The target was the stress-response A/B barrel domain-containing protein from Aureobasidium pullulans: MSLFKKSILPLSPHTISIHRHISARSIGSMASEASKQVHRITMFKIPDPSNIQPILDKYSTMAQDAKKLAHGSDIDFSTQDGKPYILRCVAGPAVNDARSQGYTLAAQTTFSSLDDMKYYDNECEAHAALKAVAKGKVEPPPLMVCFDNAVGTSS

The starting design was an 86-residue minibinder: EEVNLTEEEYEEILDNIKDKMDKMDFDDLEYFLFKGTKKQKIEKAKQLIDSYESSIEYRKKNGGKKYEKKIKKSEEIIEELKKIIQ

This is the structural model for those sequences.
């Protein structure tokens, strides 16, 4: 008396191929998206310390206040304010450390693309408001380093 | 080959864009034109040109007539900046 059935068919070659392609594309897409991100380090020399907090206040809400209209043209008649586009924005006063070399404020901003960083610099009203607060208070030029293809992991 | 402009030529470029450019960008450009190396001046001008070209493209796609004056202003700035890299 035989009681068992071997009814399990192997996954079809097409199904296996789909899983491999999906996995490979997902991994490549995730890596490609991460490598496209643009990270921006900005440091200011602010000679009058009383001017630091007003600039920090603008940075503190930048990720929420900075908005970009949805691309796609059919929305041209919309009154919507657009969507947040900055992935990360943090800033702080420089700690007391001679290696700061006179820089008194540092900020980190992260964008999904170079185009979003260019929008930040040229079109973004929230960033324009920060620049208006900083006008005449920052010793030019700021130190700015932008990078993509970042490496490393968070722990 | 790069051409090194005279101080008076840089001052003329700055005068032509002074009222058209954001003050912080203007101050940075002024710093590099008078304190930077030849390479730094060219790199700064190229960075600004690329930024304004991206802005023009964005505005044409998303704003049309609303941005016509700002686009014209940006085009005028680009024409002046090109003198630095020629």
């Amino acid at each position: 008396m035989s009681l068992f059935k071997k009814s399990i068919l192997p996954l079809s070659p097409h199904t296996i191929s789909i899983h491999r392609h999906i996995s490979a594309r997902s991994i490549g897409s995730m890596a490609s998206e991460a490598s496209k991100q643009v990270h921006r380090i900005t440091m200011f020399k602010i000679p009058d310390p009383s001017n630091i907090q007003p600039i920090l206040d603008k940075y503190s809400t930048m990720a929420q206040d900075a908005k970009k209209l949805a691309h796609g043209s059919d929305i041209d008649f919309s009154t919507q304010d657009g969507k947040p586009y900055i992935l990360r924005c943090v800033a702080g006063p420089a700690v007391n450390d001679a290696r700061s070399q006179g820089y008194t404020l540092a900020a980190q901003t992260t964008f999904s693309s170079l185009d979003d960083m260019k929008y930040y610099d040229n079109e973004c009203e929230a960033h324009a408001a920060l620049k208006a607060v900083a006008k005449g208070k920052v010793e030019p030029p700021p130190l700015m380093v932008c990078f993509d293809n970042a490496v490393g992991t968070s722990s | 080959e790069e051409v090194n402009l005279t101080e008076e030529e840089y001052e003329e470029i700055l005068d032509n864009i002074k009222d058209k450019m954001d003050k912080m960008d203007f101050d940075d450009l002024e710093y590099f034109l008078f304190k930077g190396t030849k390479k730094q001046k060219i790199e700064k001008a190229k960075q600004l040109i690329d930024s304004y070209e991206s802005s023009i493209e964005y505005r044409k796609k998303n704003g049309g007539k609303k941005y016509e004056k700002k686009i014209k202003k940006s085009e005028e700035i680009i024409e002046e900046l090109k003198k630095i890299i020629q």

The site had two parts. The binder's helix 2 and the adjacent loop lay against target K131, A134, K135 and P141, which offered nonpolar surface alongside positive charge. The binder's helix 3 met a more polar, helical patch formed by target K118, Y119, N122 and E123. All structures and binding effects described here were computed, and only experiments could confirm them.

## Mutant 1: K23P + R59F

K23P + R59F scored far below the starting design. Binder K23, in helix 2, had rested against target K135, while R59, in helix 3, had formed a salt bridge with target E123. Phenylalanine cannot replace that charge pair, and proline restricts the backbone. The mutant could not be placed reliably on the target, so neither substitution could be singled out.

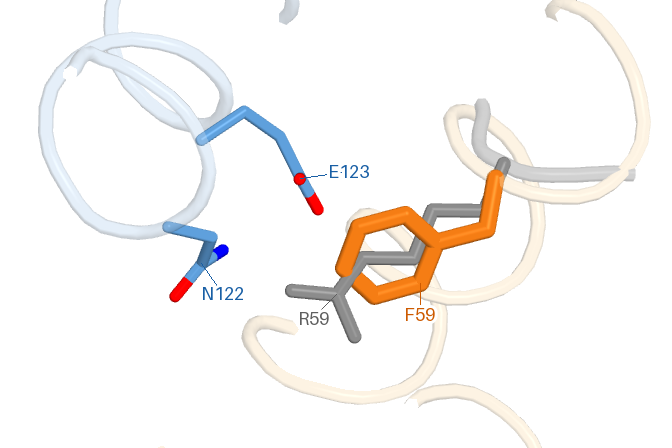
R59F overlaid on the earlier pose, with the old side chain in gray, the new one in orange and target N122 and E123 in blue. The close-ups each come from a single predicted structure, whose polar contacts are dashed; a bond that most other predictions lack is treated as absent in the text.

## Mutant 2: M24F + D50E + S55Y + K61T

M24F + D50E + S55Y + K61T was inferior to the starting design by the score. Binder M24 had touched target K131 and A134. In helix 3, D50 had paired with target K118, S55 had hydrogen-bonded to target E123, and K61 had only grazed target H71. With several changes and no dependable model of the new complex, the cause remained open.

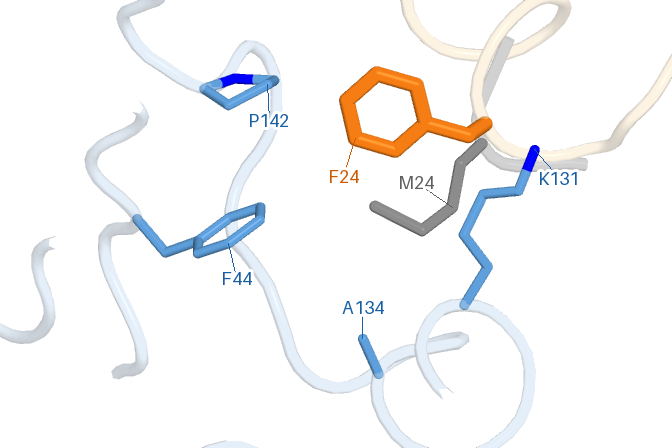
M24F superimposed on the earlier pose, near target F44, K131, A134 and P142.

## Mutant 3: K23W + S55A

K23W + S55A was predicted to stabilize the complex greatly and became the running best. Where lysine had touched only target K135, W23 spread across K131, A134 and K135 and hydrogen-bonded to the K131 backbone. Tryptophan suits such a surface because its broad ring can cover the nonpolar stems of lysines while its NH donates a bond.

Binder A55 stayed against target N122 but lost the hydrogen bond to E123. Elsewhere, binder M24 reached target F44, and binder R59 bonded to the backbone of target N122.

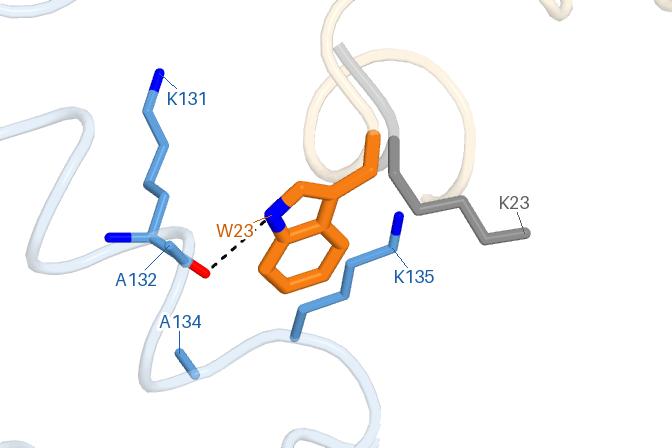
K23W beside target K131, A132, A134 and K135.

## Mutant 4: A55S

The reversion A55S scored above the running best and was carried forward. Serine kept the contact with target N122 and restored the hydrogen bond to E123, the likely source of the gain. The design now differed from the start only by K23W, which identified tryptophan as the helpful half of the previous pair.

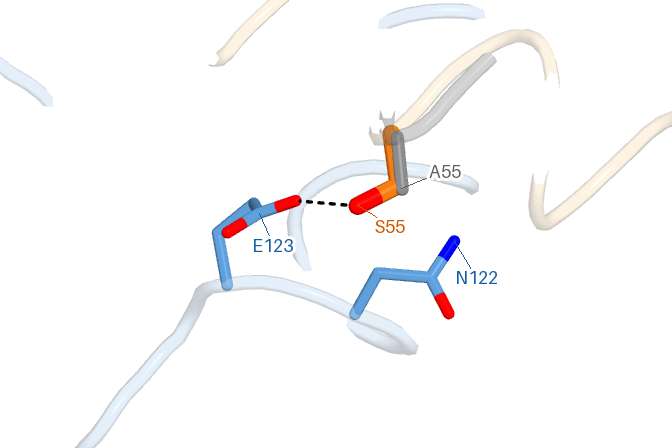
A55S with target N122 and E123.

## Mutant 5: K66A + E68D + S74D + Q86K

K66A + E68D + S74D + Q86K scored below the running best. These binder positions, in helix 4 and at the chain's end, made no lasting contact with the target before or after. The contacts did not explain the result, although an effect on the binder's own fold was possible.

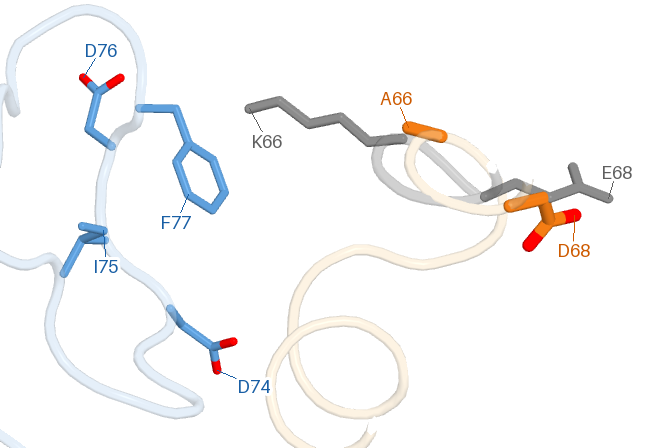
K66A and E68D, shown with target D74, I75, D76 and F77.

## Mutant 6: Y58I

Y58I was predicted to destabilize the complex. In helix 3, tyrosine had lain against target Y119 and E123, and isoleucine touched the same pair. The difference may have been one of fit, since a short, branched side chain cannot offer the flat face of an aromatic ring.

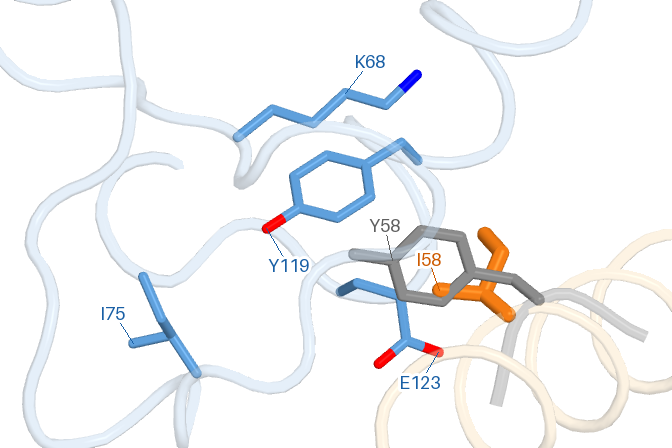
Y58I among target K68, I75, Y119 and E123.

## Mutant 7: F32L

By the score, F32L was far inferior to the running best. The helix 2 phenylalanine had rested on target P141, whereas leucine found no steady partner on the target. Aromatic rings stack well against proline, and losing that pairing probably made this seemingly mild substitution costly.

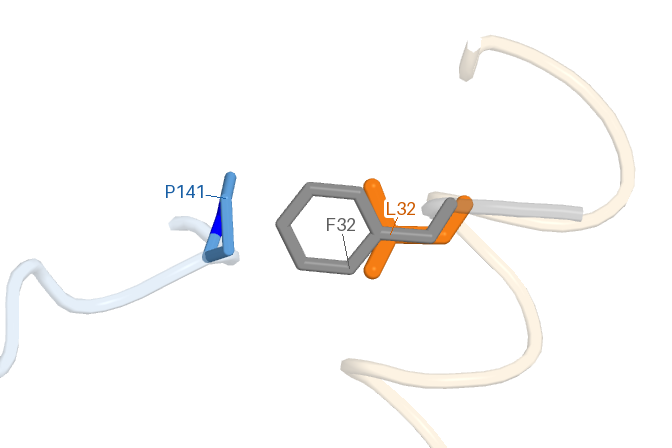
F32L and target P141.

## Mutant 8: S51G

S51G scored about level with the running best and was not kept. Serine, in helix 3, had hydrogen-bonded to target N122 through both backbone and side chain, and glycine retained only the backbone bond. Binder Y58 gained a contact with target K68, while binder S55 lost its packing against N122. The hydroxyl at position 51 seemed dispensable, or its loss was offset.

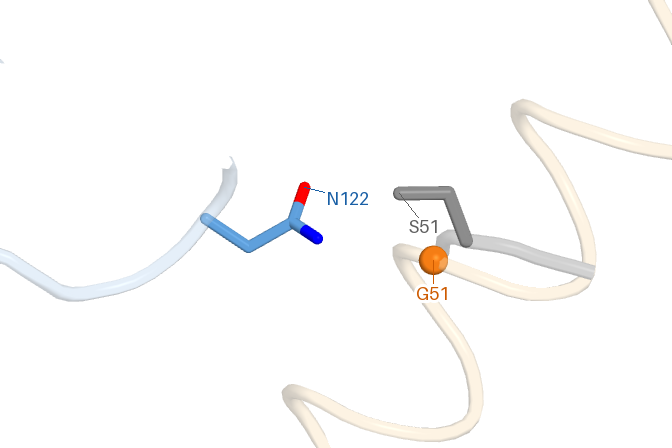
S51G next to target N122.

## Mutant 9: W23P + Y31W

W23P + Y31W scored far below the running best. Proline touched only target K135, giving up tryptophan's hydrogen bond and its coverage of K131 and A134. Further along helix 2, W31 added target P140 to the P141 contact that tyrosine had made, and binder M24 and D28 settled against target A134 and P141, respectively. These additions may not have repaid the loss of W23, though the bulkier W31 could have carried its own cost.

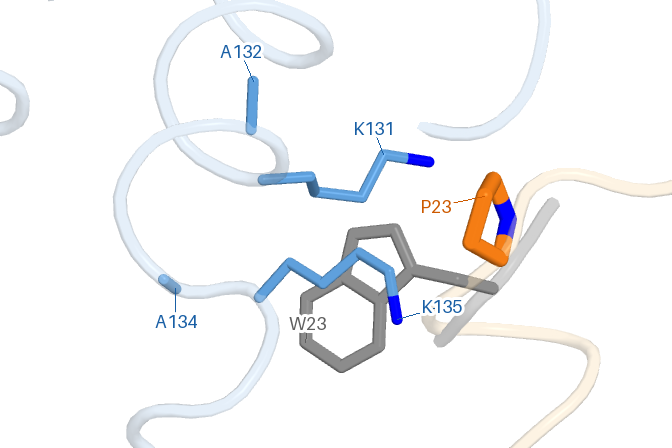
W23P alongside target K131, A132, A134 and K135.

## Mutant 10: Y58K

Y58K was predicted to destabilize the complex severely. Lysine gave up the packing against target Y119 and E123 and, although it hydrogen-bonded to the backbone of target D115, brought its positive charge close to target K68. Binder S54 and R59 also lost their packing against target K118 and E123, respectively. Repulsion probably compounded the loss of the ring.

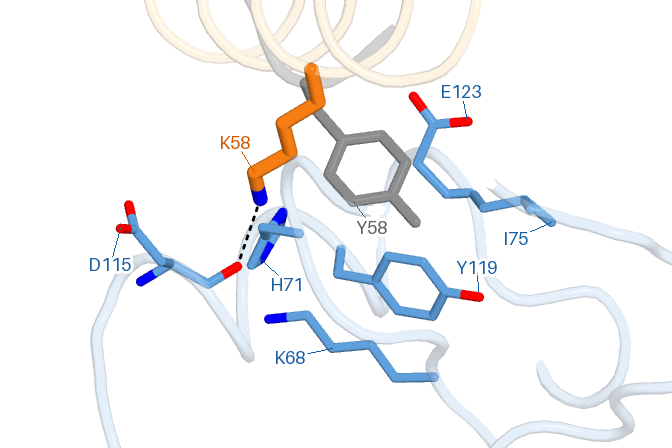
Y58K amid target K68, H71, I75, D115, Y119 and E123.

## Mutant 11: Y58H

Y58H was inferior to the running best by the score. Histidine kept both of tyrosine's target partners, Y119 and E123, but with a smaller, more polar ring. Taken with isoleucine and lysine, it suggested that this position favored a large, uncharged aromatic surface.

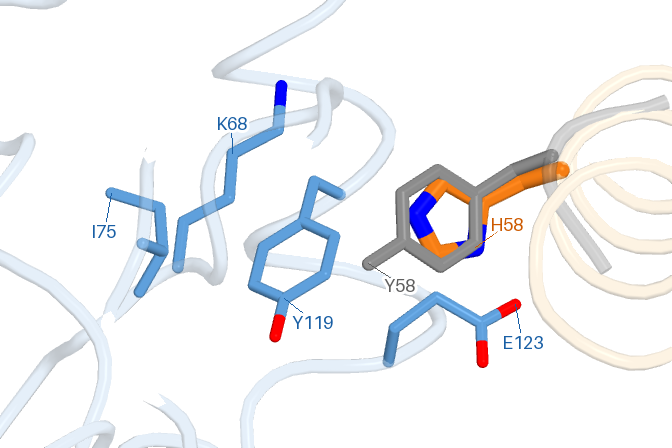
Y58H with target K68, I75, Y119 and E123.

## Mutant 12: S55N + Y67H

S55N + Y67H scored below the running best. N55 hydrogen-bonded to target N122 instead of E123, while H67 in helix 4 reached E123 from a position that had made no steady contact. The binder shifted, gaining contacts with target P142, P140 and K118, but its D22 and M24 no longer packed against target K131, and its D50 lost the salt bridge to K118. The new arrangement apparently gave up more than it gained.

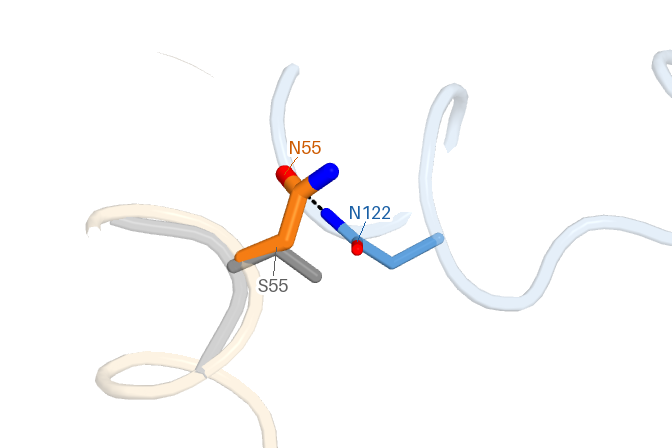
S55N near target N122, with the old binder overlaid on the new pose.

## Mutant 13: M24I + D28Y

M24I + D28Y, both in helix 2, was predicted to destabilize the complex. Isoleucine kept methionine's contact with target K131 but lost F44. Whereas D28 had only brushed target P141 and P142, Y28 lay against both and against M144, hydrogen-bonding to the backbones of P142 and M144. Extra contacts thus did not ensure a gain: poorer packing at position 24 may have outweighed them, or the tyrosine may itself have been hard to accommodate.

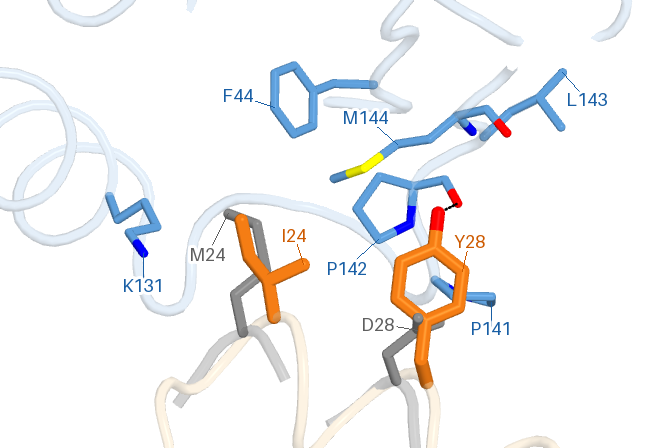
D28Y and M24I with target F44, K131, P141, P142, L143 and M144.

## Mutant 14: S51E

S51E scored below the running best. Glutamate kept the backbone hydrogen bond to target N122, lost the side-chain one and placed a negative charge near target D121. Because glycine had shed the same bond without an evident penalty, repulsion was the likelier cause. A new hydrogen bond from binder S54 to target K118 did not make up for it.

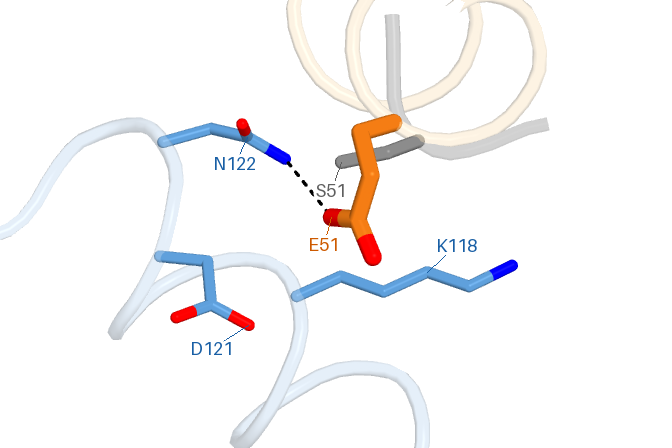
S51E beside target K118, D121 and N122.

## Mutant 15: Y31I + S54D + R59H + K66L

Y31I + S54D + R59H + K66L was far inferior by the score. I31 touched target P140 in place of P141, H59 exchanged the salt bridge with target E123 for a hydrogen bond, and position 66 remained out of steady contact. D54 added a salt bridge to target K118, but binder D50 lost its own, suggesting competition for that lysine. Binder K70 paired with target E123, while binder S51 lost its bonds to target N122. No single substitution could be blamed for this broad rearrangement.

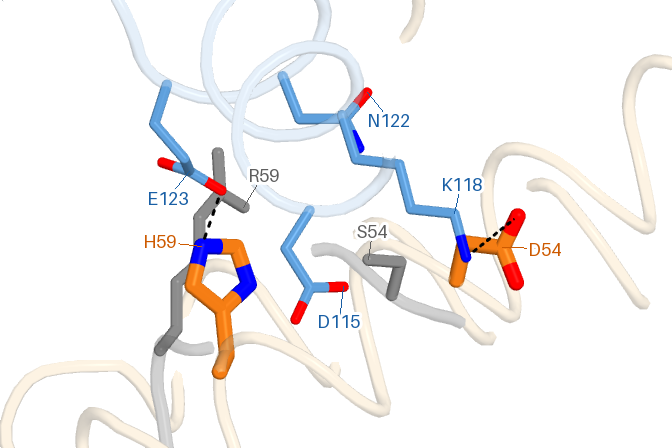
R59H and S54D with target D115, K118, N122 and E123.

## Mutant 16: W23P + M24F + D28S + E68A

W23P + M24F + D28S + E68A was superior by the score and became the running best. Proline again touched only target K135. However, where M24 had met target F44 and K131, F24 spanned K131, A134, V138 and P142. S28 only skimmed the target's prolines, and A68, like the glutamate before it, made no steady contact. Binder D25 took over the salt bridge to target K131 from D22, and binder D27 came against target K135.

W23P and M24F had each appeared in a lower-scoring mutant. Together they may have worked because F24 covered surface that W23 had vacated, while proline is usually tolerated at the start of a helix. Contributions from D28S and E68A could not be excluded.

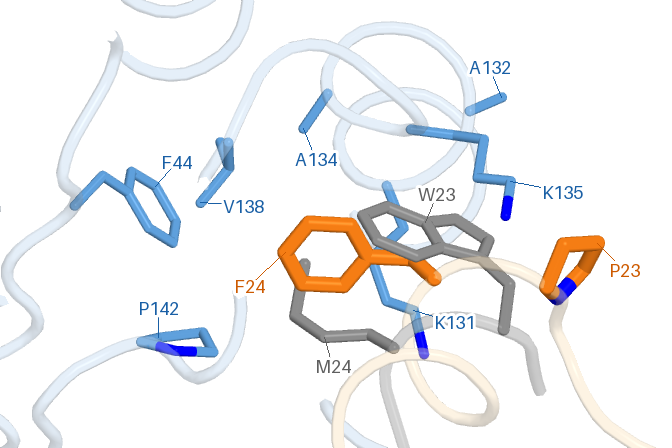
M24F and W23P among target F44, K131, A132, A134, K135, V138 and P142.

## Mutant 17: D50T + R59Y

D50T + R59Y was predicted to destabilize the complex greatly. Binder D50 and R59 had formed salt bridges with target K118 and E123, and both replacements were neutral. No reliable binding arrangement emerged, plausibly because helix 3 had lost these charged anchors.

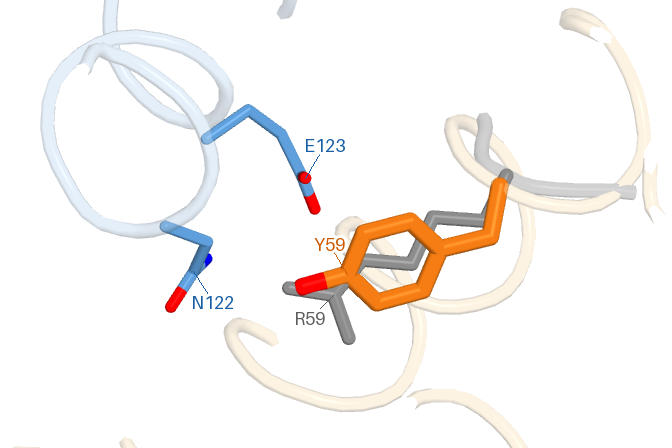
R59Y overlaid on the earlier pose, beside target N122 and E123.

## Mutant 18: F24Q + S51E

F24Q + S51E scored far below the running best. Polar glutamine replaced the ring that had covered target K131, A134, V138 and P142, and glutamate replaced the serine bonded to target N122. The binder's placement became too uncertain to assign contacts. S51E alone had been unfavorable in an earlier background, and removing F24 probably deepened the loss.

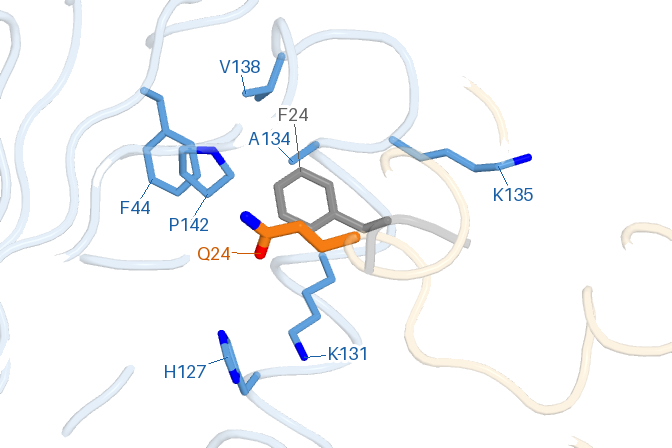
F24Q with target F44, H127, K131, A134, K135, V138 and P142.

## The final design and what the target favored

The best design overall was mutant 16: EEVNLTEEEYEEILDNIKDKMDPFDFDSLEYFLFKGTKKQKIEKAKQLIDSYESSIEYRKKNGGKKYAKKIKKSEEIIEELKKIIQ

Relative to the start it carried K23P + M24F + D28S + E68A. It scored far above the starting design, and its interface was predicted with confidence.

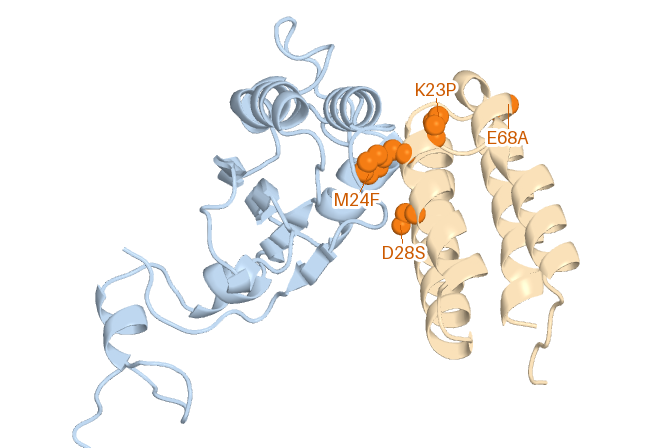
The whole final complex, with the target in pale blue, the binder in pale orange and side chains that differ from the start as orange spheres.

On helix 2, the predictions favored a large aromatic side chain over target K131 and A134, supplied either by W23 or, in the best design, by F24 next to P23. Binder F32 against target P141 was particularly sensitive, with leucine a poor replacement, and Y31 lay beside it on target P140 and P141. Acidic binder residues D25 and D27 bordered this patch, pairing with target K131 and K135.

On helix 3, the predictions favored keeping the original residues: serine at 55 to hydrogen-bond with target E123, tyrosine at 58 to cover target Y119 and E123, and a small, uncharged residue at 51 beside target N122. Binder D50 and R59 matched the charges of target K118 and E123, although neither was changed alone.

The changes to avoid, by these predictions, were shrinking or removing the aromatic rings without covering the same surface another way, placing positive charge near target K68 or negative charge near target D121, and adding contacts at the expense of established ones.